# Nanobody edits against a Streptomyces STAS domain protein

The target was a STAS domain-containing protein from Streptomyces, possibly a single domain of it. The site comprised a strand near its N-terminus, the adjoining loops and neighboring helices.

Target sequence: MGALWGVRLWGDFDAESIHVVERVTYEVLHSSLAPVVFDLRHVTFANTALLNHLIALRRHRRVGLIGADRLMRLMIEVSGAELPVFPDLAAALSALSADDTP

Starting nanobody: EVQLVESGGGVVQPGGSLRLSCAASGFTVSDMINYWYRQAAGIERELIASISIGGITDYVDSVKGRFTISRDNSENTMYLQMNSLRAEDTGLYYCAAEKSRDGKKVQLFLYYWGQGTLVTVSS

Predicted complex (target, then binder):
């Protein structure tokens, strides 16, 4: 039996709107050590504000992404960030739950 | 605490049928998106069926027309009816559930899965 957190995003994310994500992830950080999956399938635009938040969160939790578009994947590659992208939630569950370390 | 317990797996001949059950505790199944996954040996876990909070079902092509996901809210249980079973359907079957909060721009959810029940289709 296993569990993970998920954060599903809709619309545009930039420096002016990232605070809505920050509030939710602050709650996650104070709740458990479980891995976090970000569902980006409904994101219409995201820039480095989202990327930088994900990088910061990665320092505290295992983080995975589904639905990252070409720009987000390029930004991850260029930054050298360890933010794995999965084809779907099933793949993310398998990868993130396979390691029981905190 | 949420708990999901699968049952109903077993050995069946090709062409046979099985009904898998997933008993839930700690929440109401109708408040959640419900899922069935399967995992064959040496292969990654595959999502095969889902049912939304509103009751909309979806299936992977390989099981469409043979498998039916459903739930019984009075028993707080979800089901997978498997008909016309084939050897390639052999695997460990997991139920899963997604408990979420409403959100317009950002939605937080918890995703749970059980330990699985084994289905073996052999001649």
């Amino acid at each position: 039996m296993g569990a993970l957190w998920g954060v599903r995003l809709w619309g545009d994310f930039d420096a002016e709107s990232i605070h809505v994500v920050e509030r939710v992830t602050y709650e996650v950080l104070h709740s458990s050590l479980a891995p976090v999956v970000f569902d980006l399938r409904h994101v219409t635009f995201a820039n480095t504000a989202l990327l930088n938040h994900l990088i910061a969160l990665r320092r505290h939790r295992r983080v995975g992404l589904i639905g990252a578009d070409r720009l987000m994947r390029l930004m991850i590659e260029v930054s050298g960030a360890e933010l794995p992208v999965f084809p779907d939630l099933a793949a993310a569950l398998s990868a993130l739950s396979a390691d029981d370390t905190p | 605490e949420v708990q999901l317990v699968e049952s109903g797996g077993g050995v069946v001949q090709p062409g046979g049928s099985l009904r898998l059950s997933c008993a839930a505790s700690g929440f109401t199944v109708s408040d959640m998106i419900n899922y069935w996954y399967r995992q064959a040996a040496g292969i990654e876990r595959e999502l095969i069926a889902s049912i939304s909070i509103g009751g909309i079902t979806d299936y992977v092509d390989s099981v469409k027309g043979r498998f039916t996901i459903s739930r019984d809210n009075s028993e707080n249980t979800m089901y997978l009816q498997m008909n016309s079973l084939r050897a390639e359907d052999t695997g460990l079957y997991y139920c899963a559930a997604e408990k979420s909060r409403d959100g317009k721009k950002v939605q937080l959810f918890l995703y749970y899965w059980g330990q699985g029940t084994l289905v073996t289709v052999s001649s």

All structures and binding effects came from computed models of the complex, not from measurements. Numbering is sequential along each chain, with no antibody scheme. Each variant was built on the best design so far, called the baseline.

## V106E and L108V

V106E with L108V scored far below the starting design. In the binder's CDR3, Val106 had touched target Leu9, Phe13, Val20, Val21 and Val24, while Leu108 met target Trp5, Val24 and Val28. No reliable pose emerged. A charge in that greasy patch was plausibly costly, though its effect was not isolated.

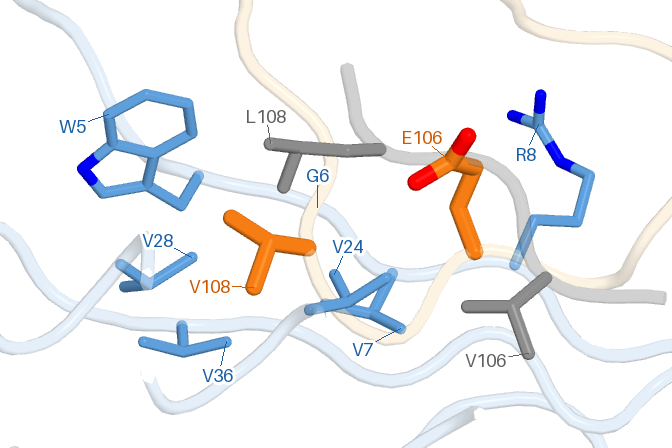
V106E and L108V overlaid on the earlier pose near target Trp5, Val24 and Val28, with old side chains gray, new ones orange and target residues blue. In every panel, a dashed line is a polar contact in that particular model; the description keeps to bonds found in a majority of the models.

## L108V and F109K

L108V with F109K was predicted to be harmless but no improvement, so the baseline stayed. The pose changed: binder Val108 took the patch formerly held by Val106, and position 109 moved its backbone hydrogen bond from target Gly6 to Arg8. This suggested that the strand pairing had slipped by two residues.

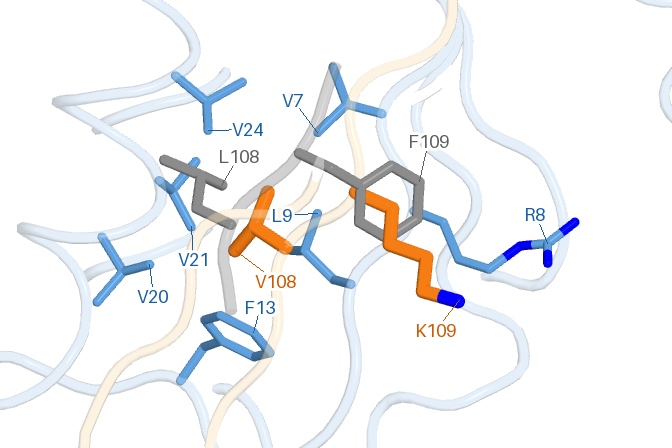
L108V and F109K near target Arg8, Leu9 and Phe13, with the old binder overlaid on the new pose.

## K105Y and Q107E

With K105Y and Q107E, predicted affinity fell sharply. Binder Lys105 had hydrogen-bonded to the backbone of target Trp10 and Asp12, and binder Gln107 to target Arg8. Glutamate beside arginine might look attractive, but the variant could not be placed with confidence.

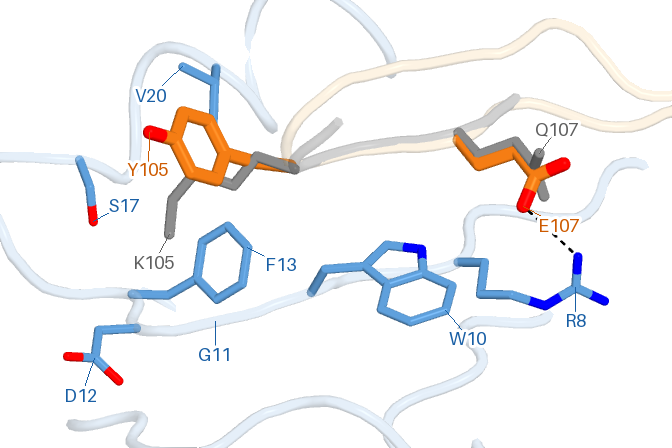
K105Y and Q107E beside target Arg8, Trp10 and Asp12.

## F109M, L110G and Y111N

Together, F109M, L110G and Y111N were computed to be highly unfavorable. The original residues had covered target Leu4 through Arg8, plus Leu89 and Leu93. The new pose was uncertain, but lost hydrophobic surface and a flexible glycine could both have undermined strand pairing.

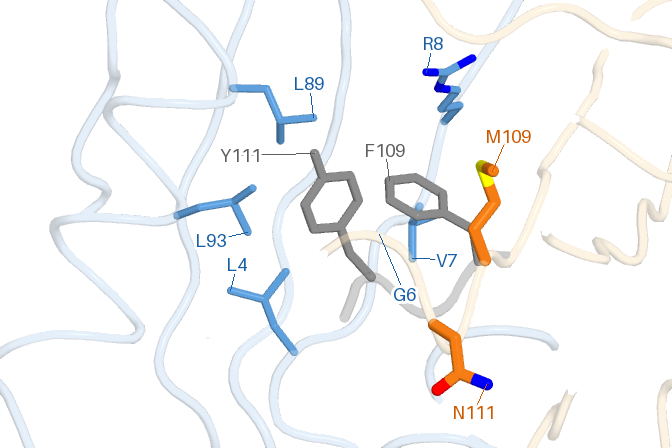
F109M and Y111N near target Leu4, Arg8 and Leu93.

## K105R and Y111N

Predicted affinity decreased with K105R and Y111N. Both positions kept their hydrogen bonds, but binder Arg105 lost contact with target Val20, and binder Asn111 no longer packed against target Leu4, Leu89 and Leu93. Either loss could have mattered.

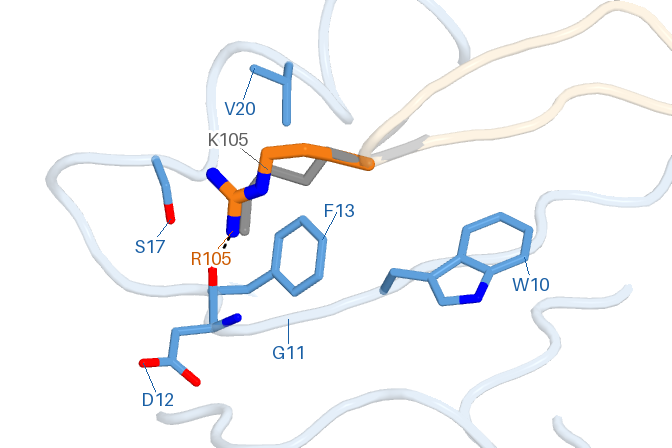
K105R beside target Trp10, Asp12, Phe13 and Val20.

## K99N, K104H and Y111E

The combination of K99N, K104H and Y111E scored above the baseline and replaced it. Binder position 99 made no stable contact, position 104 only grazed the target, and Glu111 kept just the backbone bond to target Leu4.

Elsewhere, binder Tyr37 reached target Leu93 and binder Gln39 hydrogen-bonded to target Ser94, while binder Lys105 and Val106 lost some packing. Closer framework contact may have outweighed the losses, but no single edit could be credited.

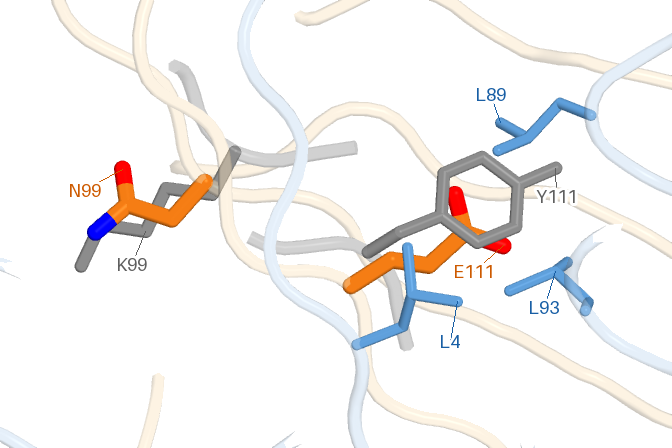
Y111E and K99N, with target Leu4, Leu89 and Leu93.

## Q107Y, E111F and Y112L

Q107Y, E111F and Y112L were predicted to be very harmful. Binder Phe111 gained packing against target Leu89 and Leu93, but Tyr107 lost a hydrogen bond to target Arg8, and Leu112 lost touch with target Met1. The new framework contacts also vanished, as did the salt bridge from binder Arg101 to target Glu27.

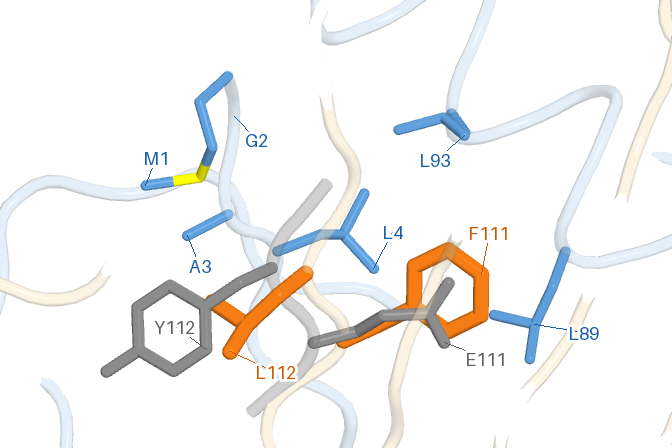
E111F and Y112L near target Met1, Ala3, Leu89 and Leu93.

## H104Y and E111G

Predicted affinity fell steeply with H104Y and E111G. Binder Tyr104 settled against target Val20, and Gly111 kept its backbone bond, but framework contacts from Tyr37, Gln39 and Trp113 were lost. Glycine may have loosened the binder's strand.

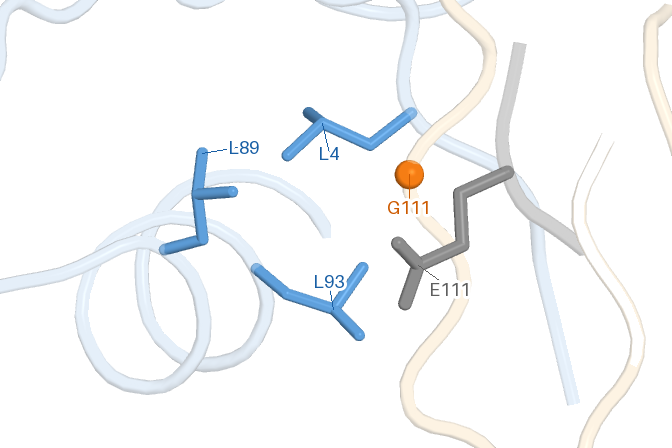
E111G beside target Leu4, Leu89 and Leu93.

## G54S, H104K and E111D

The variant carrying G54S, H104K and E111D scored far below the baseline. It had no dependable pose. The replaced residues had contributed little beyond a backbone bond to target Leu4, so contacts did not explain the drop. Aspartate's low strand propensity was one possibility.

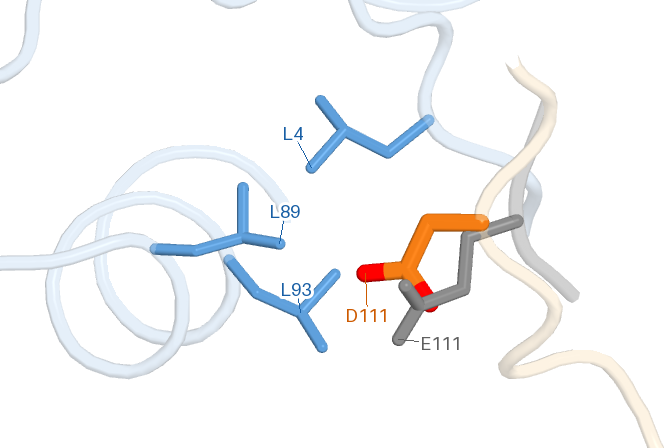
E111D near target Leu4, Leu89 and Leu93.

## G54S and E111F

G54S with E111F was computed to be unfavorable. Binder position 54 stayed out of the interface, while Phe111 packed against target Leu4, Leu89 and Leu93. However, binder Gln39 lost target Ser94 and binder Phe109 lost target Leu89, hinting that a large ring here displaced other contacts.

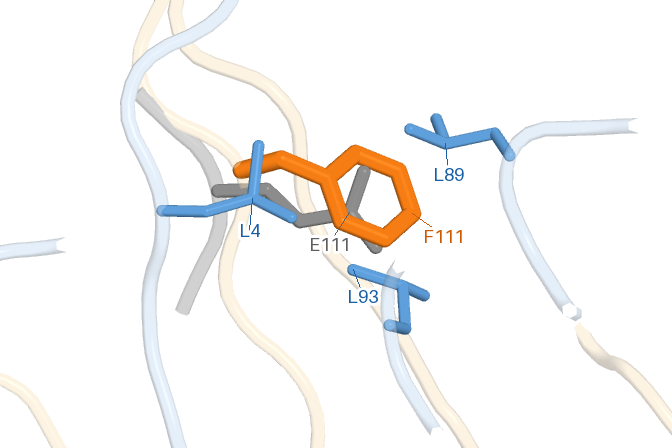
E111F among target Leu4, Leu89 and Leu93.

## K105R, L110F and E111D

With K105R, L110F and E111D, predicted affinity decreased greatly. Binder Lys105 had held the target loop around Asp12, and binder Leu110 had rested on target Trp5. As with the previous Asp111 variant, no convincing complex formed in the model, though the other edits could share the blame.

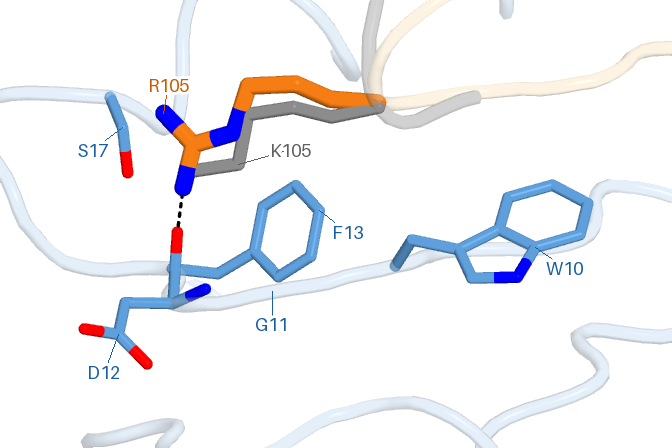
K105R near target Trp10, Asp12 and Phe13.

## K105W and L108Y

K105W with L108Y was predicted to be severely harmful. Binder Lys105 had lain against target Phe13, and binder Leu108 against target Trp5 and Val24. The larger rings may not have fitted, although there was no trustworthy pose to check.

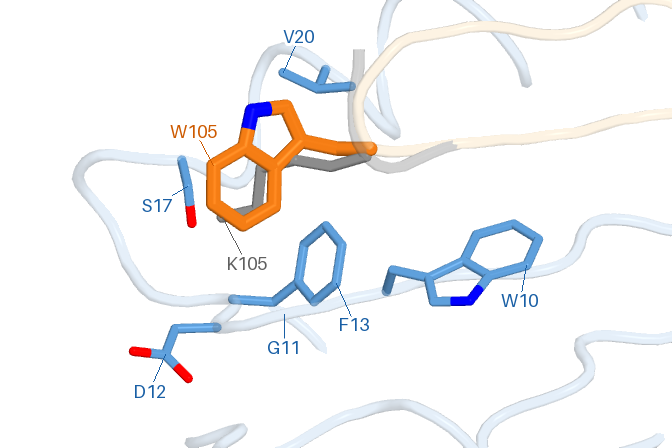
K105W beside target Trp10, Phe13 and Val20.

## L108N and F109Y

L108N plus F109Y also scored far below the baseline. Asparagine put a polar amide where leucine had met hydrophobic surface, and tyrosine added a hydroxyl to a ring that had touched target Gly6, Arg8 and Leu89. The pose was unresolved, so a cost from burying polar groups remained an inference.

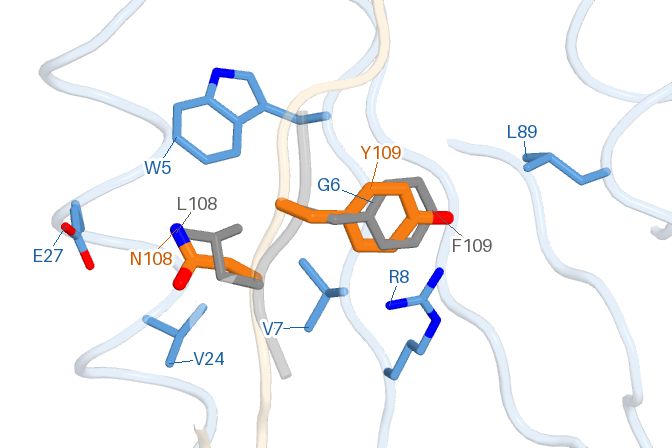
L108N and F109Y near target Trp5, Arg8, Val24 and Leu89.

## H104F and E111L

Predicted affinity rose with H104F and E111L, and both were carried forward. Binder Phe104 still only brushed target Val20. Binder Leu111 kept the backbone bond and added contact with target Leu93, as did framework Arg45, although binder Gln39 lost its hydrogen bond. Leucine plausibly suited this nonpolar surface without the bulk of a ring, but the edits were not tested apart.

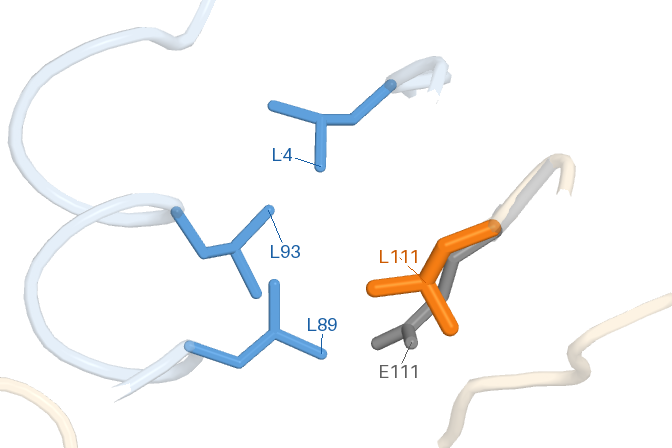
E111L beside target Leu4, Leu89 and Leu93.

## E98D, R101Y and F104M

E98D, R101Y and F104M were computed to be strongly unfavorable. Binder Glu98 and Arg101 had formed salt bridges with target Arg8 and Glu27, respectively. Shortening one side chain and removing the other's charge may have broken both bridges, but the variant's placement was too uncertain to tell.

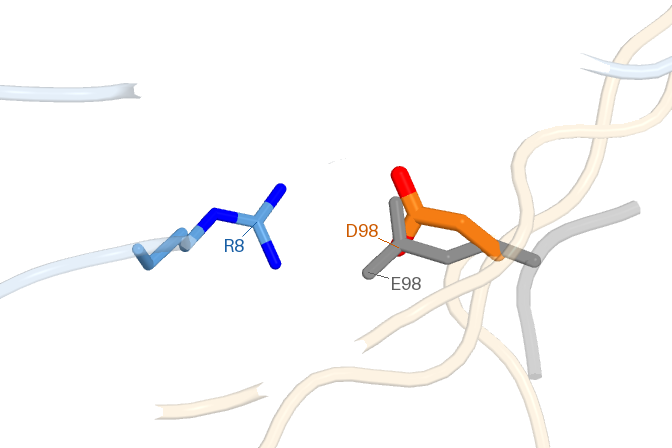
E98D near target Arg8.

## V29L and L110I

V29L with L110I was predicted to be helpful, and this variant became the baseline. Binder position 29, in CDR1, made no lasting contact, and Ile110 lay on target Trp5 as leucine had. Binder Val2 newly touched target Met1. These small contact changes explained little, though isoleucine's preference for strands may have contributed.

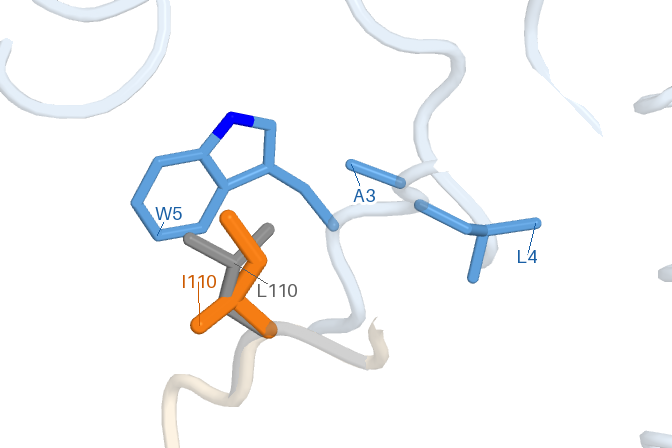
L110I beside target Ala3, Leu4 and Trp5.

## E98W and Q107S

Predicted affinity fell with E98W and Q107S. Target Arg8 lost both its salt bridge to binder position 98 and a hydrogen bond to position 107, although the backbone pairing survived. Serine also gave up packing against target Arg8 and Trp10, and framework packing against target Ala90 and Leu93 disappeared.

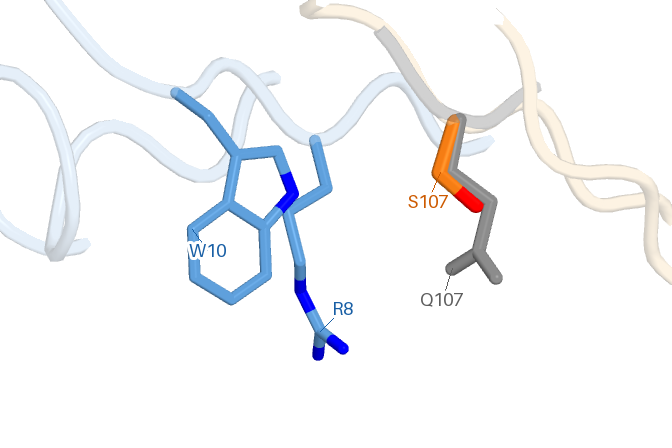
Q107S beside target Arg8 and Trp10.

## The resulting design

The best design carried V29L, K99N, K104F, L110I and Y111L, and its predicted affinity was far above that of the start.

Final nanobody: EVQLVESGGGVVQPGGSLRLSCAASGFTLSDMINYWYRQAAGIERELIASISIGGITDYVDSVKGRFTISRDNSENTMYLQMNSLRAEDTGLYYCAAENSRDGFKVQLFILYWGQGTLVTVSS

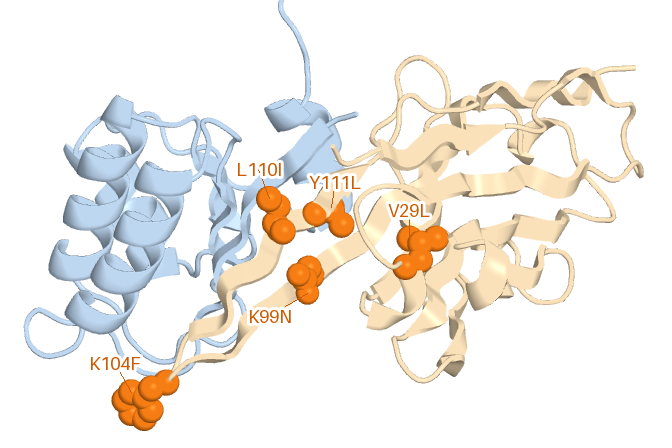
The final complex, with the target pale blue, the binder pale orange and side chains that differ from the start as orange spheres.

## What this target wants from a binder

The predictions favored an extended binder strand whose positions 105, 107, 109, 111 and 113 paired with the backbone of target Trp10, Arg8, Gly6, Leu4 and Gly2. Along it, they favored hydrophobic binder side chains: Val106 and Leu108 against the target's valine-rich helix, Ile110 on target Trp5, and Phe109, Leu111 and Trp113 toward the helix bearing target Leu89 and Leu93. Position 111 also accepted glutamate, so preserving nearby framework contacts may have mattered more than maximizing its own packing.

The favored polar contacts joined binder Glu98 and Gln107 to target Arg8, binder Arg101 to target Glu27, and binder Lys105 to the backbone of target Asp12. The predictions argued against disturbing these, and against a charge at 106, asparagine or tyrosine at 108, glycine within the strand, and aspartate or phenylalanine at 111. Because every variant combined edits, each of these preferences remained an inference.